Q: The target is an SH3 domain-containing protein from Amycolatopsis, and the binder is a nanobody.

Target: MRISKTLTAAALTLAAAAATISPALAAPALAPYRVTPWHDARVRQLPTTHSQQVDYVTADNGYDAYCWTHGENIEGNDIWVRQLGDTYKQGYVAAYYLKGGVTGGVGTQCG

Starting design: DVQLQASGGGSVQAGGSLRLSCVASQNIYSFMGMGWYRQVPGSQRERVALIGEDSTKYAGSVEGRFTISRDNAKNSIYLQMNNLKPEDSAVYYCRASDDDSYWGQGTQVTVSS

Structure prediction before any mutation:
Amino acid sequence: MRISKTLTAAALTLAAAAATISPALAAPALAPYRVTPWHDARVRQLPTTHSQQVDYVTADNGYDAYCWTHGENIEGNDIWVRQLGDTYKQGYVAAYYLKGGVTGGVGTQCG
Amino acid sequence: DVQLQASGGGSVQAGGSLRLSCVASQNIYSFMGMGWYRQVPGSQRERVALIGEDSTKYAGSVEGRFTISRDNAKNSIYLQMNNLKPEDSAVYYCRASDDDSYWGQGTQVTVSS
Repeated sequence: MRISKTLTAAALTLAAAAATISPALAAPALAPYRVTPWHDARVRQLPTTHSQQVDYVTADNGYDAYCWTHGENIEGNDIWVRQLGDTYKQGYVAAYYLKGGVTGGVGTQCG
Repeated sequence: DVQLQASGGGSVQAGGSLRLSCVASQNIYSFMGMGWYRQVPGSQRERVALIGEDSTKYAGSVEGRFTISRDNAKNSIYLQMNNLKPEDSAVYYCRASDDDSYWGQGTQVTVSS
């Protein structure tokens, strides 16, 4: 039998280092990925077209992205990327709409 | 195929107000988002105000002075521009995102000192 443990603390500590680091002299930090859609797309609450839209993205704009996960298959790709949209809400964009390969160039799986 | 008609531009003195309107040729309820952009000759078109279903975002230079709104019954968005400054002079464009991205014709705003 397994005692469920919520491993919430470790992920949050890494996020504290992410925000500010771009110069070579700064301490290393995990920066969010940058994704670029090739087509306008909805940002969804869950990685499925059956969930509510919470924002949108515009083709050829750049957006901060955090991780990818599996979801509804869109045109042969079941990868969805957790990212910001044009009004700065977070949600999931089907990676089919993103440049940069199957995961939209995002190297980290959510969760 | 979405057509957008922007109107309401004109000339005003600094400190004045204008209200822009953008009417879509079809229902805007299902659009991914809409917004206003502006362009000064020789510069890139910049975002001014964006509206999603339950959210808005403004350029920092206009926040507190401009207000975007949507009226689904009239298939329209608006931009209320208060306390206008000479640097607000530009051609203003409305944009809609549906399956594709659509742009209206521009409307000129000119703010005199």

How does the nanobody sit?

A: Every structure and binding effect discussed here is computed, not measured. Numbering runs sequentially along each chain, without an antibody scheme.

In CDR1, M32 lies against target D40, A41, R42 and Y56. In CDR2, L50, S55 and K57 meet the target's D86 to K89 stretch, where framework R47 forms a salt bridge to D86. From CDR3, R95 and S97 converge on target D40.

Q: What does M34I do in CDR1?

A: M34 only grazes target Y56. Predicted binding is greatly reduced, and the mutant has no reliable placement. Isoleucine branches close to the backbone, which may disturb the nanobody's local shape.

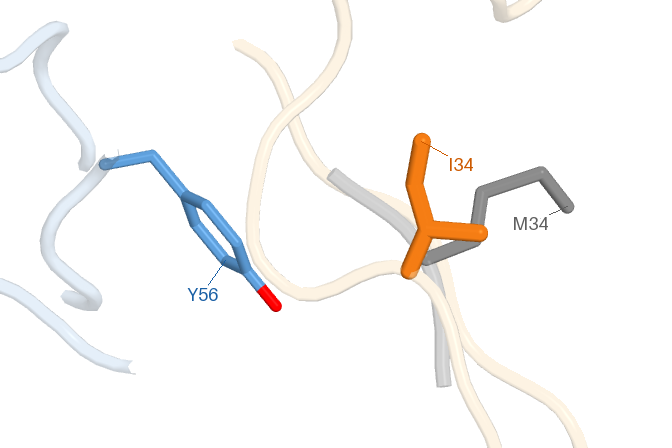
M34I beside target Y56, with the old side chain gray, the new one orange and target residues blue. In every panel, a dashed line is a polar contact in that particular model; a bond that most other predictions lack is treated as absent in the text.

Q: And M32Y?

A: Besides its packing, M32 makes a backbone hydrogen bond with target Q53. The mutant ranks far lower. No dependable arrangement emerges; perhaps a rigid ring fits this surface less well than flexible methionine.

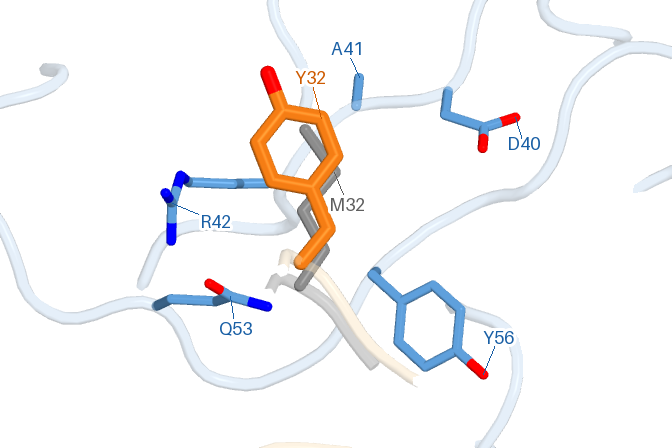
M32Y with target D40, A41, R42, Q53 and Y56.

Q: How does S101D fare in CDR3?

A: S101 brushes target D40. With aspartate, predicted binding is weaker and the pose uncertain, plausibly because the neighboring negative charges repel.

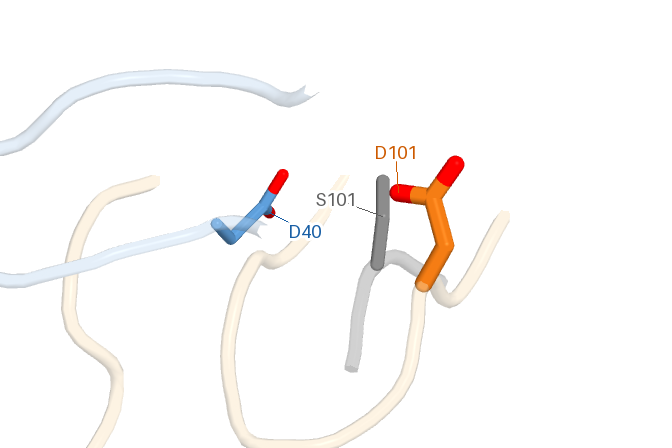
S101D near target D40.

Q: What about G33F?

A: G33, in CDR1, lightly touches target Y56. The substitution is predicted to destabilize the complex. Its geometry is unresolved, but there may be too little room for a ring.

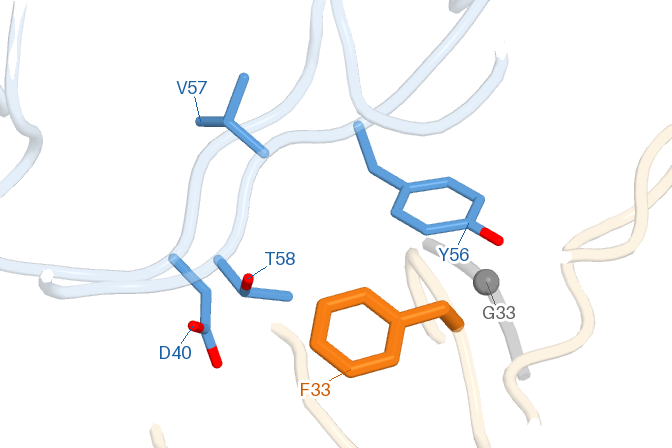
G33F with target D40, Y56, V57 and T58.

Q: What happens with K57H in CDR2?

A: K57 rests against target T87 and Y88. Predicted binding is improved, and this mutant becomes the baseline. Histidine touches the same residues, so the contacts alone don't explain the gain. Its compact, polar ring may suit them better than a long, charged chain.

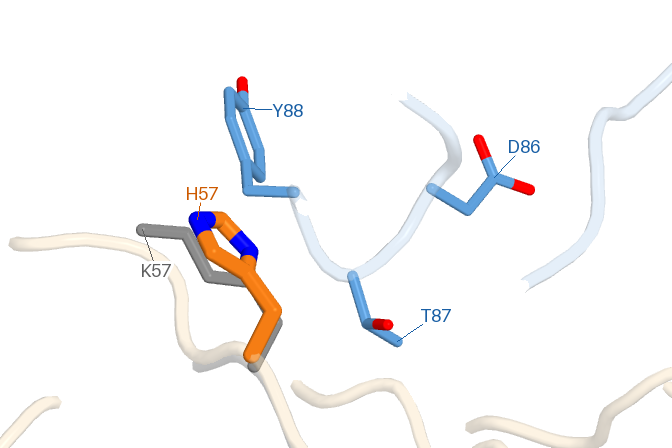
K57H with target D86, T87 and Y88.

Q: And H57L at that position?

A: H57 leans on target T87 and Y88. Leucine ranks lower. It keeps both partners, and binder S97 gains packing on target Y56, but the baseline's backbone hydrogen bond from M34 to that tyrosine disappears. A purely hydrophobic side chain may shift how the nanobody sits.

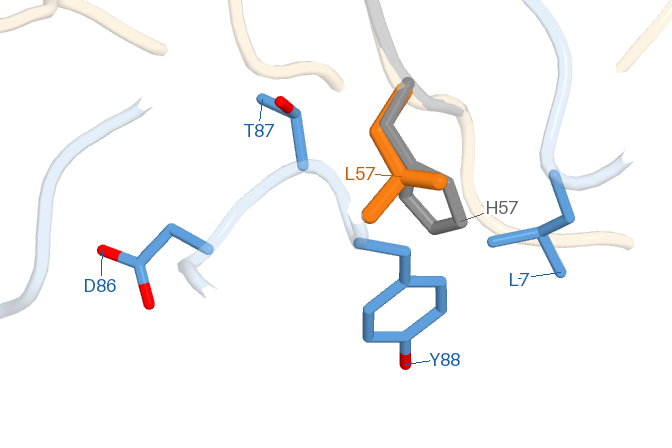
H57L with target L7, D86, T87 and Y88.

Q: What does G52F change?

A: G52, in CDR2, scarcely reaches target Y56 and T87. The mutant ranks higher, so G52F joins K57H in the baseline. The ring spreads across target Q53, V54, D55 and Y56, probably covering surface that glycine leaves open. Binder D98 also gains a salt bridge to target R42. At target T87, binder S55 trades a hydrogen bond for packing, and H57 loses its hold.

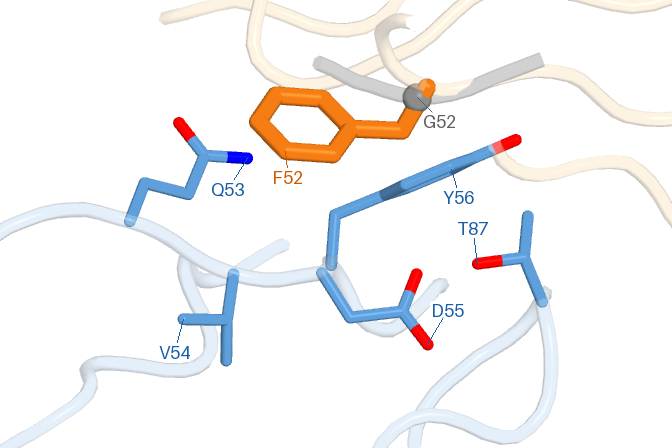
G52F with target Q53, V54, D55, Y56 and T87.

Q: How about F31E in CDR1?

A: F31 has only glancing contact with target R42. Predicted binding is much weaker. E31 makes a backbone hydrogen bond with target Q53, and binder D99 pairs with target R42, but M32 comes away from target D40, A41 and R42. That lost packing likely outweighs the new polar contacts.

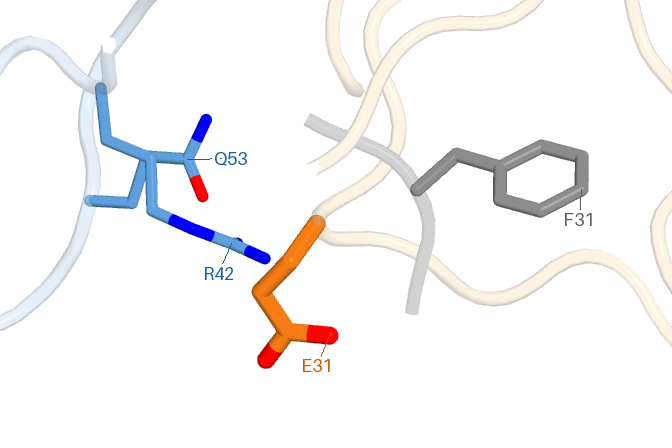
F31E with target R42 and Q53.

Q: What does S101R give?

A: The serine sits at the fringe of target D40. Arginine reduces predicted binding. Despite its complementary charge, it merely skims target D40 and A59, forming no salt bridge, while binder R95 loses its hydrogen bond to target T58. This position may be poorly suited to either charge.

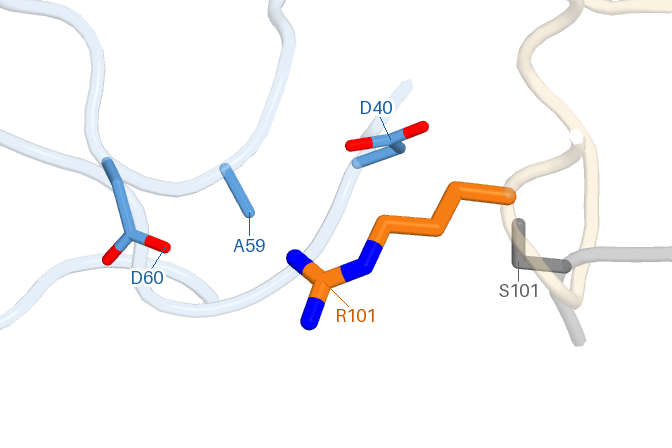
S101R with target D40, A59 and D60.

Q: And H57V?

A: In this baseline, H57 rests on target Y88. Valine ranks far lower. It contacts target T87 and Y88, but binder M34 loses its backbone bond to target Y56, and S55 its packing on target K89. The histidine may help align the wider interface.

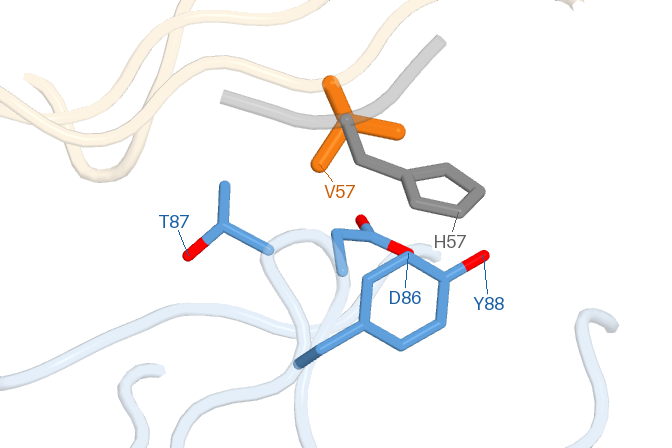
H57V with target D86, T87 and Y88.

Q: What happens with S55E in CDR2?

A: S55 nestles against target T87 and K89, hydrogen bonding to the lysine. Glutamate is predicted to destabilize the complex severely, leaving no trustworthy pose. Although it could attract the lysine, it may be too long for the space.

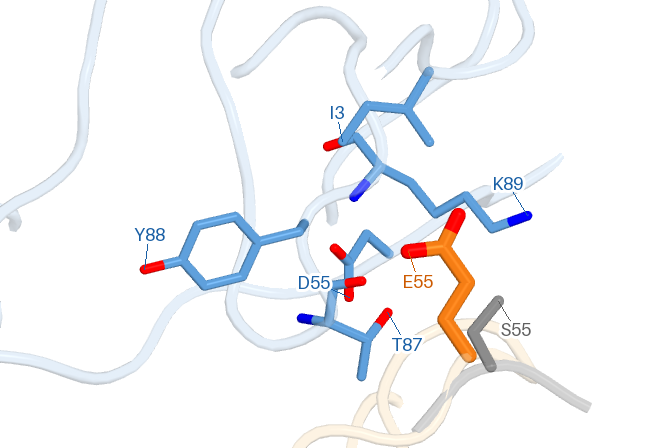
S55E with target I3, D55, T87, Y88 and K89.

Q: How does M32F compare?

A: M32 still covers target D40, A41, R42 and Y56, with its backbone bond to Q53. Predicted binding is sharply reduced. Phenylalanine retains those contacts, but binder R95 loses its hydrogen bond to target T58, and D98 its salt bridge to target R42. As with tyrosine, the ring may fit awkwardly.

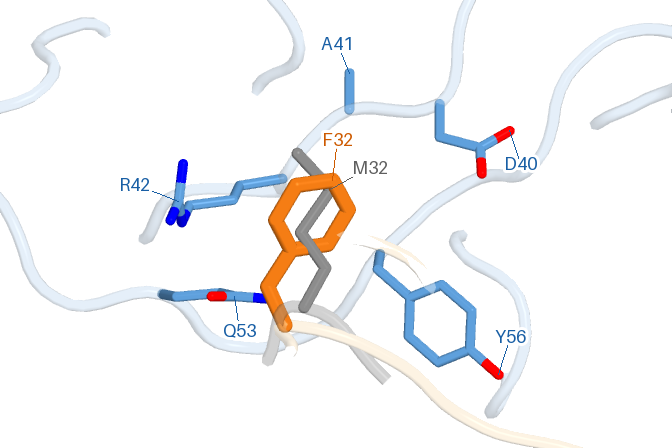
M32F with target D40, A41, R42, Q53 and Y56.

Q: What about T56G in the binder's CDR2?

A: T56 just brushes target T87. The mutant ranks lower. Glycine makes no consistent target contact, and neighboring S55 stops packing against target K89, which suggests a looser loop.

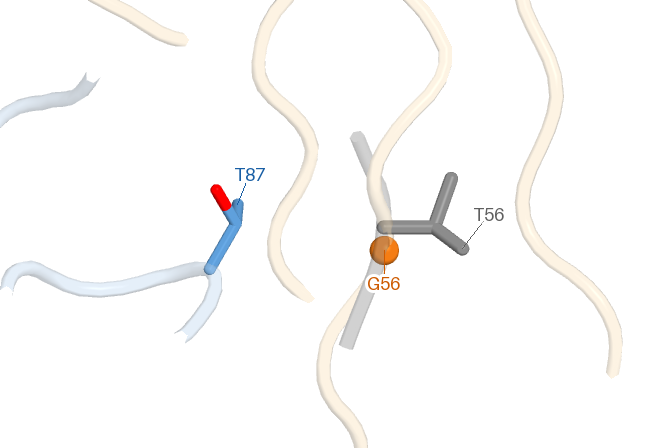
T56G near target T87.

Q: And S30L in CDR1?

A: S30 only grazes target R42 in this baseline. Predicted binding is essentially unchanged, and serine stays. Leucine's contact is just as marginal, so this side chain probably contributes little.

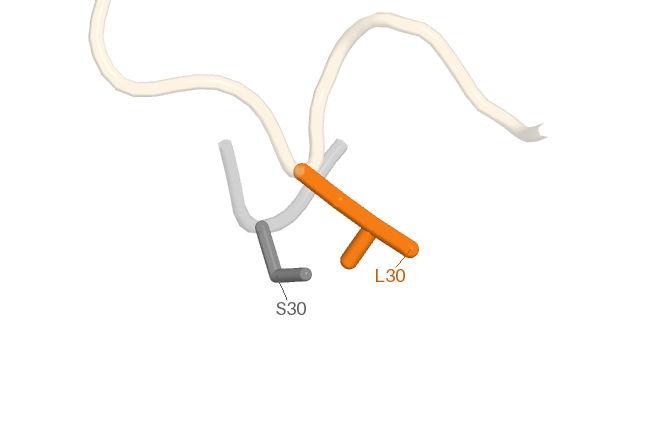
S30L, with no target residue close enough to be drawn.

Q: What does S97D do?

A: S97, in CDR3, hydrogen bonds to target D40. With aspartate, predicted binding is far weaker, and no clear placement emerges. The likely cause is that a hydroxyl able to donate a hydrogen bond gives way to a carboxylate facing another carboxylate.

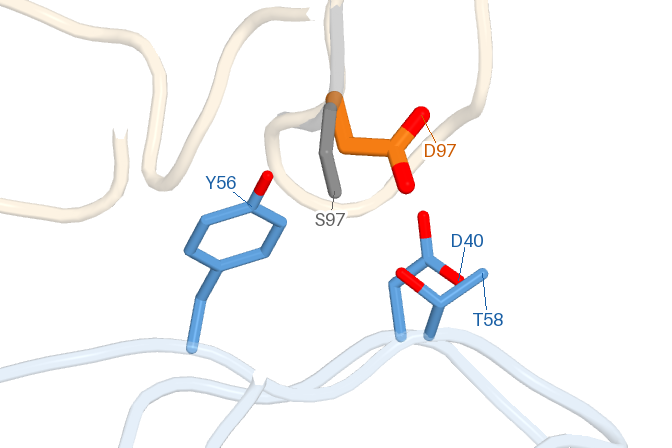
S97D with target D40, Y56 and T58.

Q: How does H57L fare with F52 present?

A: Here histidine's partner is target Y88. The mutant ranks far below the baseline. Leucine lies against target D86 instead, and binder L50 leaves that residue for target Y56. Binder M34 loses its backbone bond, and F52 its contact with target Q53. Again, an aliphatic replacement seems to unsettle the docking.

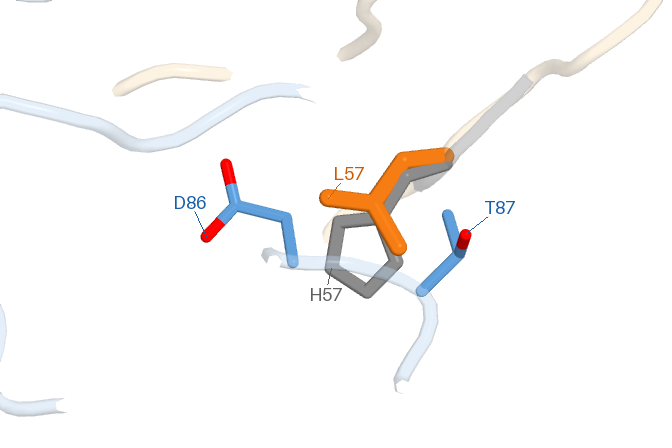
H57L with target D86 and T87.

Q: What about G33A?

A: The glycine makes faint contact with target Y56. Adding a methyl group greatly reduces predicted binding and leaves the pose in doubt. Together with G33F, this suggests that the position has no room for a side chain, or needs a backbone shape that favors glycine.

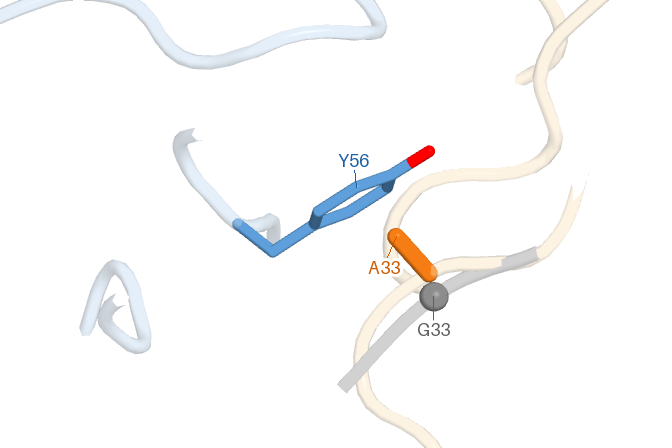
G33A near target Y56.

Q: And S101P?

A: S101 remains in light contact with target D40. Predicted binding is stronger, and proline enters the baseline, though it too hardly touches D40. Binder S97 gains packing on target Y56, while R95 loses its hydrogen bond to target T58 and D98 its salt bridge to target R42. These changes don't readily explain the gain; proline may stiffen CDR3 in a useful shape.

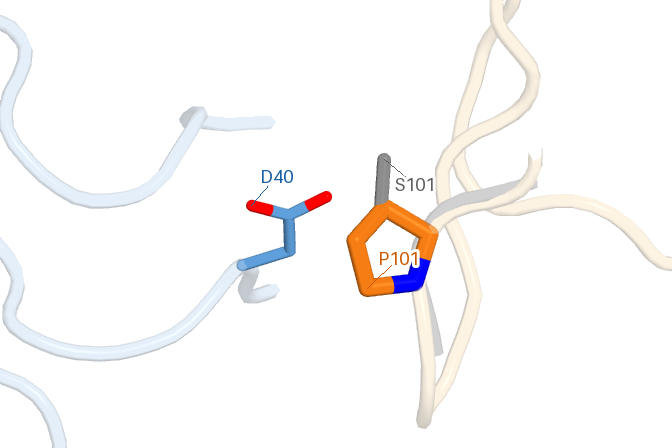
S101P near target D40.

Q: Which design ranks highest overall?

A: K57H/G52F/S101P, which ranks far above the start and has a confidently predicted interface.

Final design: DVQLQASGGGSVQAGGSLRLSCVASQNIYSFMGMGWYRQVPGSQRERVALIFEDSTHYAGSVEGRFTISRDNAKNSIYLQMNNLKPEDSAVYYCRASDDDPYWGQGTQVTVSS

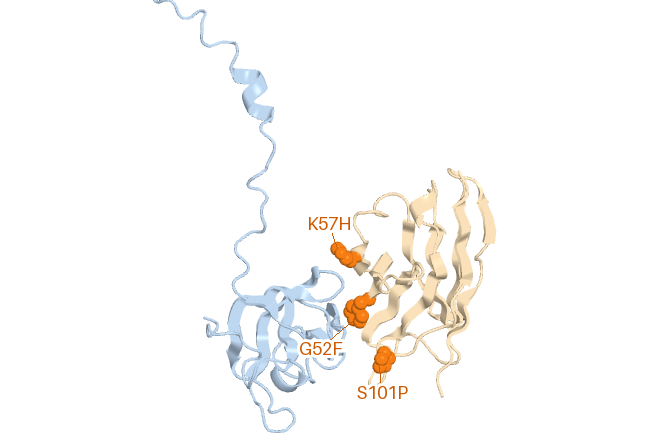
The final complex, with the target pale blue, the binder pale orange and side chains that differ from the start as orange spheres.

Q: What does this target want from a binder?

A: The predictions favor packing around target Y56, supplied by flexible M32 and aromatic F52, alongside M34's backbone hydrogen bond. The target's acidic residues take complementary partners: binder R95 and S97 at D40, and R47 at D86, with L50 packing beside it. Along target T87 to K89, small, polar S55 and the H57 ring are preferred.

They also favor F31, G33, T56 and P101 in the binder, which touch little but may shape its loops. The substitutions to avoid, as modelled, are aromatic rings at binder position 32, added bulk at 33, isoleucine at 34, glycine at 56, aliphatic side chains at 57, acids at 31, 55 or 97, and either charge at 101.